# Fitting a minibinder to the strands of a LuxR family regulator

An exposed sheet poses an awkward chemical problem. Its small, mostly nonpolar side chains offer little to hold, and any hydroxyl or backbone group that a binder covers must give up its water. The target here, a LuxR family transcriptional regulator from Pseudomonadota, presented such strands, edged by loops, to a helical minibinder of 84 residues. All structures and binding effects below were computed, not measured.

Target sequence: MRTTLALLLAVGSIAGAAFASDSAHRSPLVGHWSVDVSRLPMPPEARPRSVTIAFAEADGKWATTVDIVDAGGNASHATGMTMLDGTPSAVAGSAEADVAAMTMPQPGVLVMSLAKGGLPANTRVYAVAADGRTMIETAAYFGSDGKPIMRTNYFSRMP

Starting binder: MSDEERDARRKVRALAEQVLESDDAEEQMEAFHSALVLYVMEPAGVAPPGPGSSFKQMGKFMKSGKFDPKDFARLLLEELDREE

In silico complex, binder last:
């Protein structure tokens, strides 16, 4: 029941959560991140128009939102709420994943593993750079031809 | 390439090789996740996780599918070679 996680606090509450807490133990991953599409390792015509990831801490869980506008202008919106101990949880709205498991080996580093159709299919690692404004992602996944792929992407913190 | 970068890459390589040399699926998953984390953390300028870090539950999740960490350890080694 996606709406029982209306602790997404309606998108407006998340926008207001930019003022919620700046405690010293809060992860530097918290916030909104936009991928640098010009650095994506693919031809320009295949690049998405935008990819945005939002991370938040909510009610003892890690909230993730991913918004993608693909090269053709088609939008997708995926959400999930997980523990950070590797316990699998449902993902809504993603063509890529229906289950996620996450761990945070340290405050600025997140490991995210994704499954589709009950089959774990990829793992991604996010790290916030020392400047606090860049997030690096390396993903290990399968391409549409079934071949293993490893790619590194760069995100900038959104204002 | 700095000496610190070379050191981190050597550690990533060692972990990826441990994946390939192991016959134990749990050990493979632990080494793979550790390698990938270190691979991302070094260019980010973040210190590696302490010795208490564990990917056991994550590894159990990934083993339930057809994700073979050896395939990705080979890719990681290829990336390290390419970046030299």
């Amino acid at each position: 029941m996606r709406t029982t996680l209306a602790l997404l606090l309606a998108v407006g509450s998340i926008a207001g959560a930019a003022f919620a807490s700046d405690s010293a133990h809060r992860s530097p991953l918290v916030g909104h991140w936009s991928v640098d599409v010009s650095r994506l390792p693919m031809p320009p015509e295949a690049r998405p128009r935008s990819v945005t990831i939002a991370f938040a801490e909510a009610d003892g869980k890690w909230a993730t939102t991913v918004d993608i506008v693909d090269a053709g202008g088609n939008a997708s919106h995926a959400t999930g709420m997980t523990m950070l101990d590797g316990t699998p949880s449902a993902v809504a709205g993603s063509a890529e994943a229906d289950v996620a498991a996450m761990t945070m080996p340290q405050p600025g580093v997140l490991v995210m593993s994704l499954a589709k159709g009950g089959l774990p299919a990829n793992t991604r690692v996010y790290a916030v750079a020392a400047d606090g404004r860049t997030m690096i992602e390396t993903a290990a996944y399968f391409g549409s031809d079934g071949k293993p792929i490893m790619r590194t992407n760069y995100f900038s913190r959104m204002p | 390439m700095s000496d610190e970068e070379r050191d981190a890459r050597r550690k990533v390589r060692a972990l990826a090789e441990q994946v390939l040399e192991s016959d134990d699926a749990e050990e493979q998953m632990e080494a793979f996740h550790s390698a990938l984390v270190l691979y991302v953390m070094e260019p980010a300028g973040v210190a590696p996780p302490g010795p208490g870090s564990s990917f056991k539950q994550m590894g159990k999740f990934m083993k339930s599918g057809k994700f073979d960490p050896k395939d990705f350890a080979r890719l990681l080694l290829e990336e390290l070679d390419r970046e030299e």

Each trial mutated the binder and was compared with the parent sequence, the best design up to that point. Mutations came in pairs, so individual explanations are inferences.

## Histidine 33 to proline, glycine 65 to glutamine

This first pair was predicted to hurt binding. The binder shifted pose, with Pro33 against target Ala101, Met102, Thr103 and Val111, while Gln65 found no lasting partner. Proline lacks an amide hydrogen and may have distorted helix 2.

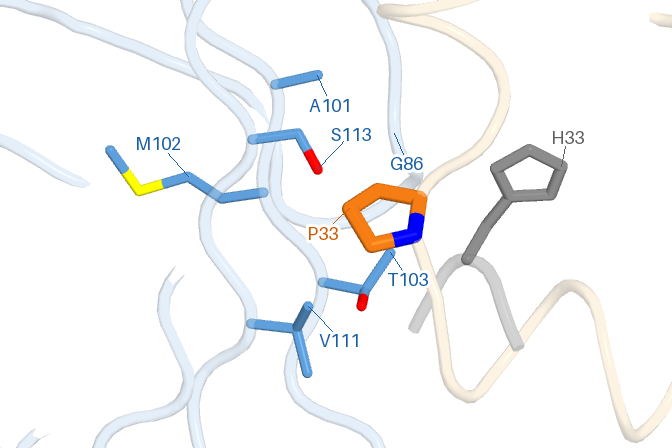
Histidine 33 to proline near target Ala101 to Thr103 and Val111, poses superposed; close-ups show old side chains gray, new ones orange and target residues blue. Each close-up shows one of several predicted models, with close polar atoms joined by dashes; the discussion ignores those that don't recur across predictions.

## Phenylalanine 61 to aspartate, leucine 75 to methionine

The modelled grip of this variant loosened greatly. Phe61, in helix 3, had covered a patch including target Pro88, Val99, Ala101 and Ala115. In the altered pose, aspartate made no steady contact, plausibly because burying charge there is costly. Met75 kept target Met150 but lost Pro148 and Ile149.

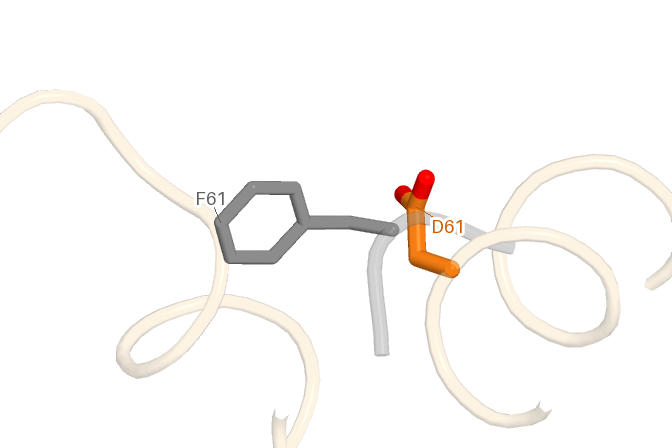
Phenylalanine 61 to aspartate, poses superposed, with no target residue close enough to draw.

## Leucine 36 to asparagine, glutamate 79 to valine

The bottom line was far poorer predicted binding, with no reliable pose. Leu36, in helix 2, had rested on target Val125 and Thr138, whereas Glu79 had no steady contact. Replacing a nonpolar contact with an amide seemed the likelier cause.

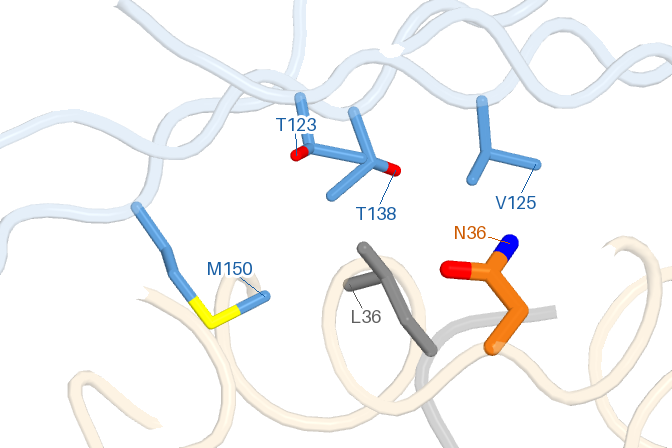
Leucine 36 to asparagine beside target Thr123, Val125, Thr138 and Met150.

## Methionine 58 to valine, methionine 62 to tryptophan

Our model estimated that these helix 3 mutations sharply diminished binding. Met58 had reached across target Ala101, Met102, Thr103, Val111 and Ser113; the shorter valine reached only Val111. Trp62 traded target Pro120 for Leu114 and Asn122, and binder Gln57 lost its hydrogen bond to target Thr87.

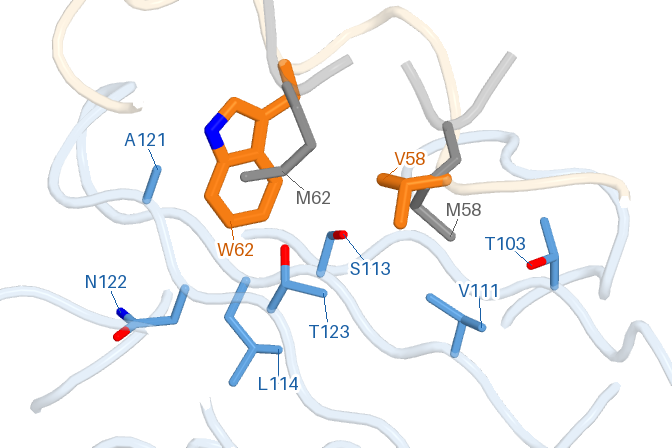
Methionine 58 to valine and methionine 62 to tryptophan near target Val111, Ser113 and Asn122.

## Methionine 62 to isoleucine, phenylalanine 67 to leucine

These outwardly conservative mutations badly hurt predicted binding and left the pose uncertain. Met62 had touched target Ser113 and Pro120, and the loop residue Phe67 had touched target Asn122 and Thr123. Both replacements were nonpolar, suggesting that shape mattered too.

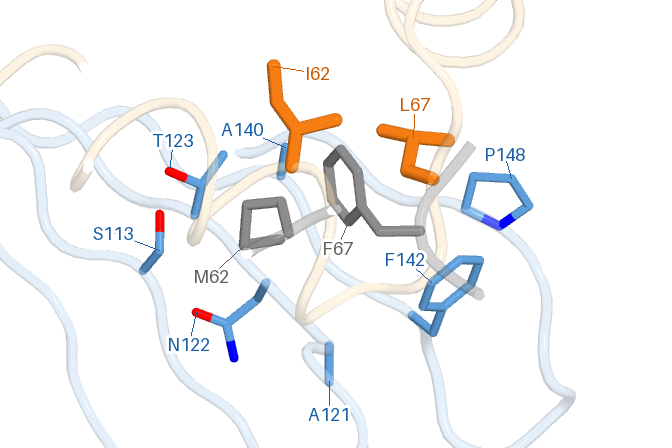
Methionine 62 to isoleucine and phenylalanine 67 to leucine, overlaid on the parent pose near target Ser113, Asn122 and Thr123.

## Proline 49 to glutamate, glutamate 79 to arginine

Here the computed grip tightened. Pro49 had only grazed the target, but Glu49 lay against target Gln106 and hydrogen-bonded to it through the binder backbone. Arg79, in helix 4, packed against target Met150 and hydrogen-bonded to its backbone and to Thr152, as suits a long chain tipped with donors. Both mutations entered the parent sequence.

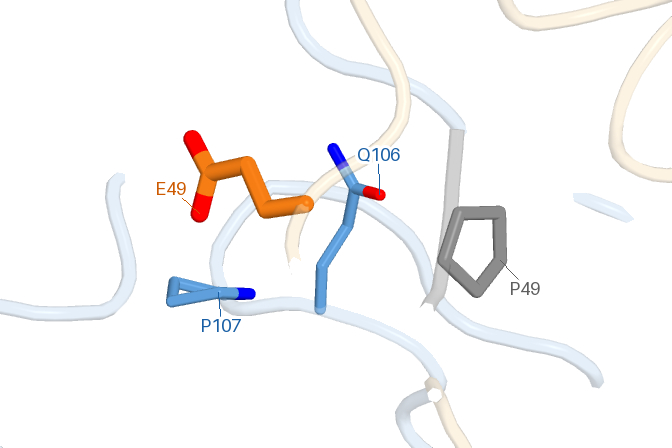
Proline 49 to glutamate beside target Gln106 and Pro107, poses superposed.

## Alanine 44 to methionine, glutamine 57 to isoleucine

The net result was poorer predicted binding. Met44 added packing on target Ala129 and Ile136 but lost alanine's backbone hydrogen bond to target Ala130. Ile57 could not reproduce glutamine's bond to target Thr87, and binder Arg79 released target Thr152. Extra packing apparently did not repay these losses.

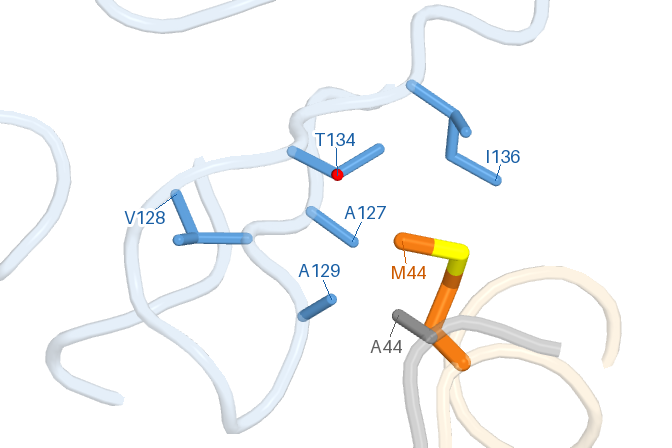
Alanine 44 to methionine among target Ala127, Ala129 and Ile136.

## Proline 48 to alanine, phenylalanine 61 to glutamine

The model estimated a large loss of binding. Either residue at loop position 48 merely brushed target Gln106, while Gln61 retained only Pro88 of the ring's target patch. Even a neutral polar side chain seemed a poor substitute.

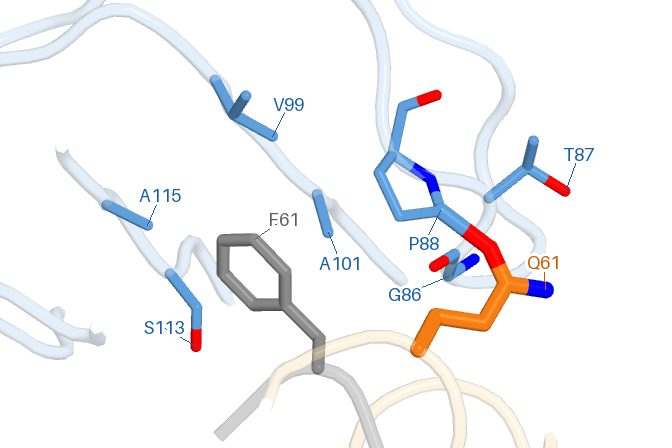
Phenylalanine 61 to glutamine near target Pro88, Val99, Ala101 and Ala115.

## Phenylalanine 61 to tyrosine, aspartate 71 to phenylalanine

This aromatic pair was predicted to hurt binding severely. The pose changed: Tyr61 moved to target Leu84, Asp85 and Thr103, and Phe71 left target Pro148 for Pro120 to Thr123 and Phe142. Either the added hydroxyl or the new ring could have displaced the binder.

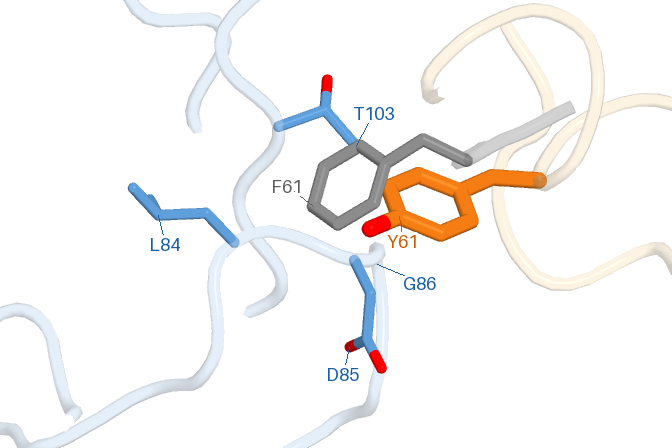
Phenylalanine 61 to tyrosine near target Leu84, Asp85 and Thr103, poses superposed.

## Methionine 58 to tryptophan, methionine 62 to phenylalanine

The predicted grip became much looser. Trp58 gained target Ala115 but lost Met102, Thr103 and Val111, while Phe62 left target Ser113 and Asn122 for Pro120. Binder Met41, Phe55 and Phe61 also shed contacts, as though the rigid rings prevented close seating.

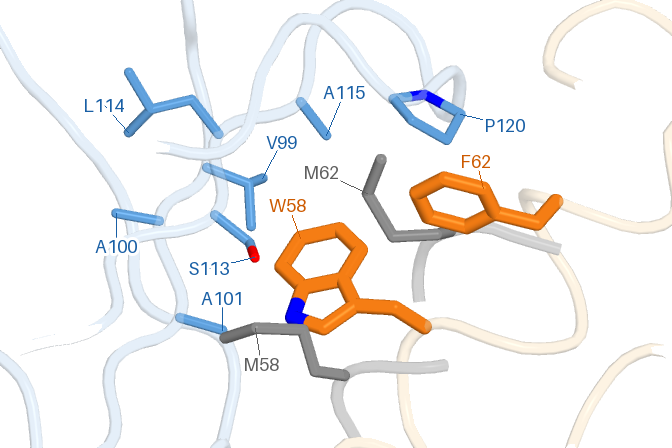
Methionine 58 to tryptophan and methionine 62 to phenylalanine near target Ala101, Ser113 and Pro120, poses superposed.

## Leucine 36 to aspartate, methionine 62 to tyrosine

The outcome was much poorer computed binding. The binder settled elsewhere, and neither new residue held the target, where leucine had touched Val125 and methionine Ser113 and Asn122. Charge at 36 and bulk at 62 were both plausible causes.

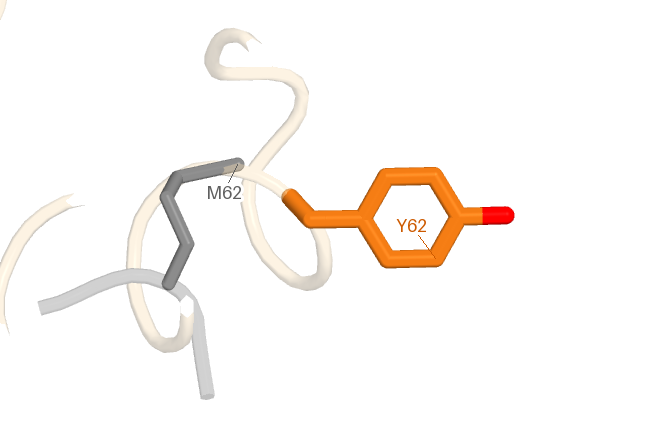
Methionine 62 to tyrosine, poses superposed, with no target residue within drawing range.

## Valine 37 to proline, methionine 62 to tryptophan

Our model estimated that binding fell steeply, and it found no dependable pose. Val37 had leaned on target Val125. Proline probably disturbed helix 2, while tryptophan again crowded the position facing target Ser113.

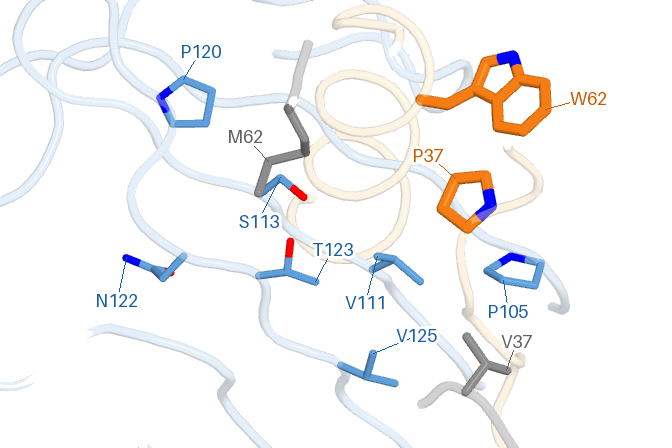
Valine 37 to proline and methionine 62 to tryptophan, overlaid on the parent pose near target Ser113 and Val125.

## Glutamine 57 to asparagine, phenylalanine 67 to lysine

These mutations hurt predicted binding. Asn57 exchanged the hydrogen bond to target Thr87 for one to the backbone of Asp85. Lys67 left target Ala140, touched Phe142 and bonded to the backbone of Pro120. Such bonds may have gained little over water, though the contacts did not clearly explain the loss.

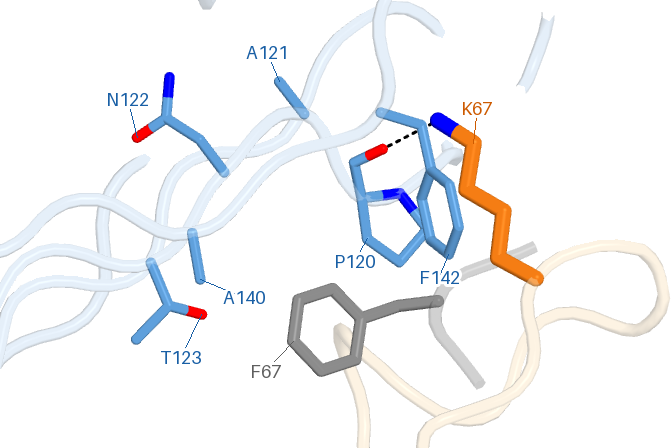
Phenylalanine 67 to lysine near target Pro120, Ala140 and Phe142.

## Serine 64 to phenylalanine, arginine 79 to isoleucine

The modelled grip loosened drastically, and no convincing pose emerged. Ser64 had only skimmed target Gly118, so a ring may not have fitted. Isoleucine lacked the side-chain donors that arginine had offered target Met150 and Thr152.

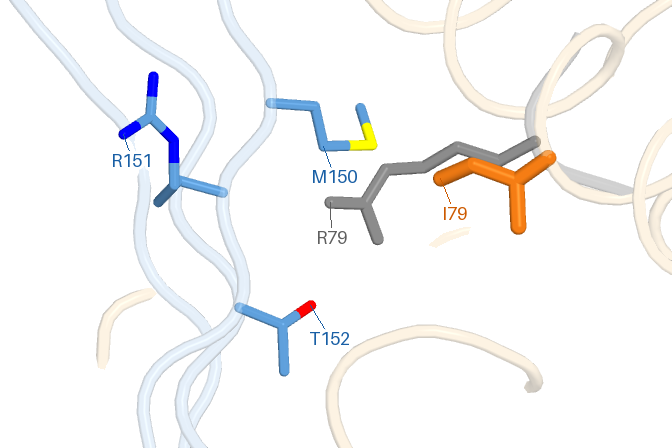
Arginine 79 to isoleucine, overlaid on the parent pose beside target Met150, Arg151 and Thr152.

## Alanine 47 to proline, methionine 58 to phenylalanine

The verdict was far poorer predicted binding. Pro47 preserved the loop's backbone hydrogen bond to target Gln106, which pointed suspicion at position 58. There phenylalanine, like tryptophan, lost target Met102, Thr103 and Val111, and binder Tyr39, Val40 and Phe55 lost contacts too.

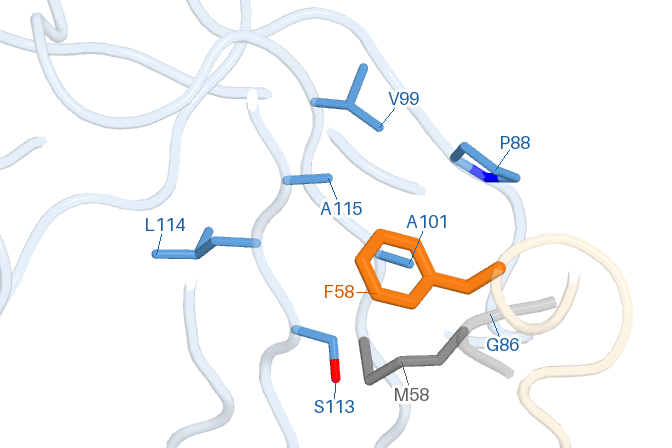
Methionine 58 to phenylalanine near target Ala101 and Ser113, poses superposed.

## Phenylalanine 55 to asparagine, glutamine 57 to tyrosine

The model estimated greatly diminished binding. The loop residue Phe55 had covered target Pro105 and Val111, a nonpolar surface that asparagine abandoned. Tyr57 lost the hydrogen bond to target Thr87 and scarcely reached Asp85 and Gly86.

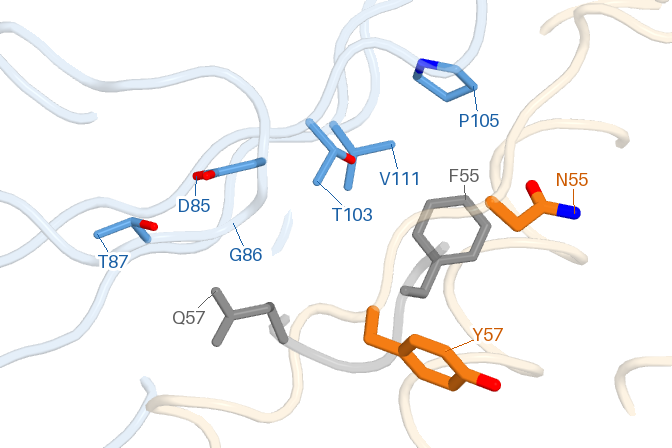
Phenylalanine 55 to asparagine and glutamine 57 to tyrosine near target Gly86, Thr87, Pro105 and Val111.

## Methionine 58 to glutamine, glycine 65 to isoleucine

This pair was predicted to help binding. Glutamine, slender like methionine, still packed on target Ala101 and Met102, and added hydrogen bonds to target Thr103, Ser113 and the backbones of Ala101 and Val111. Its amide apparently satisfied polar groups that methionine had only covered. Ile65 lay against target Gly118, Leu119 and Pro120, where glycine had offered almost nothing. Either or both could account for the gain, and both joined the parent sequence.

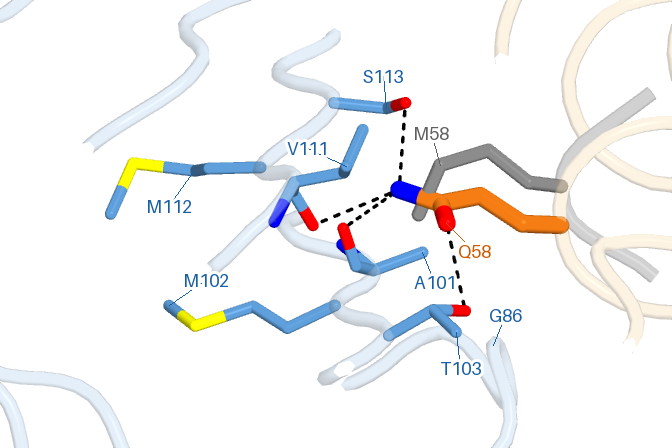
Methionine 58 to glutamine among target Ala101, Thr103, Val111 and Ser113.

## Methionine 41 to leucine, serine 53 to threonine

The computed grip neither tightened nor loosened appreciably. Leu41 loosened methionine's contacts with target Gln106 and Val109, and Thr53 swapped a hydrogen bond to the backbone of target Met104 for packing on Pro105. New contacts from binder Val40, Val46 and Gln58 may have compensated. The parent sequence was retained.

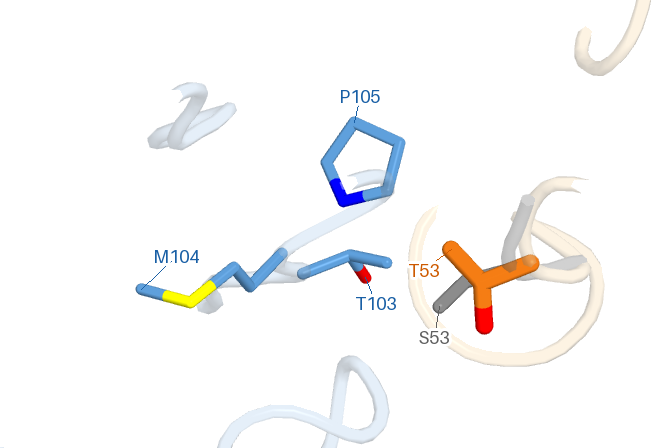
Serine 53 to threonine beside target Thr103, Met104 and Pro105.

## What this target wants from a binder

The best design carried proline 49 to glutamate, methionine 58 to glutamine, glycine 65 to isoleucine and glutamate 79 to arginine. It was predicted to bind far better than the start, with a confidently modelled interface.

Final binder: MSDEERDARRKVRALAEQVLESDDAEEQMEAFHSALVLYVMEPAGVAPEGPGSSFKQQGKFMKSIKFDPKDFARLLLERLDREE

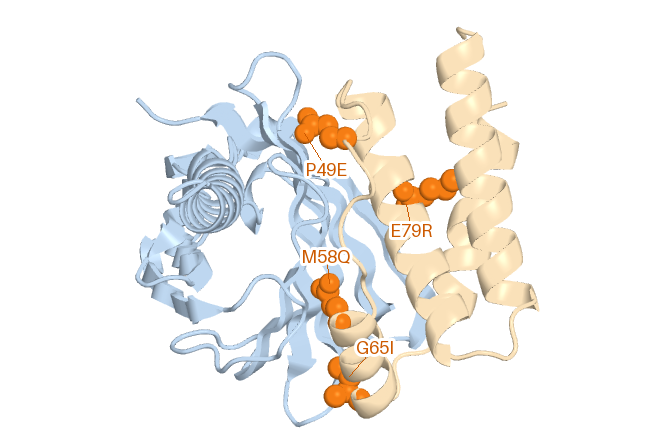
The final complex, with the target pale blue, the binder pale orange and side chains differing from the start as orange spheres.

The predictions favored nonpolar cover for nonpolar patches: binder Phe61 over target Pro88, Val99, Ala101 and Ala115, Phe55 over Pro105 and Val111, Leu36 on Val125, and Ile65 on Leu119 and Pro120. Binder Phe67, Phe72, Leu75 and Leu76 extended this cover toward target Phe142 and Met150, although 72 and 76 were never varied.

They favored polar groups that could reach partners: binder Gln58 among target Thr103, Ser113 and nearby backbone, Arg79 at the Met150 backbone, and the loop carrying Glu49 beside Gln106. Flexible, unbranched side chains fared best at 58 and 62, and no replacement for Gln57 appeared in an improved design.

With the caveat that no mutation was tested alone, the predictions disfavored rings or beta-branched residues at 58 and 62, polar replacements at 36, 55 and 61, and proline within helix 2.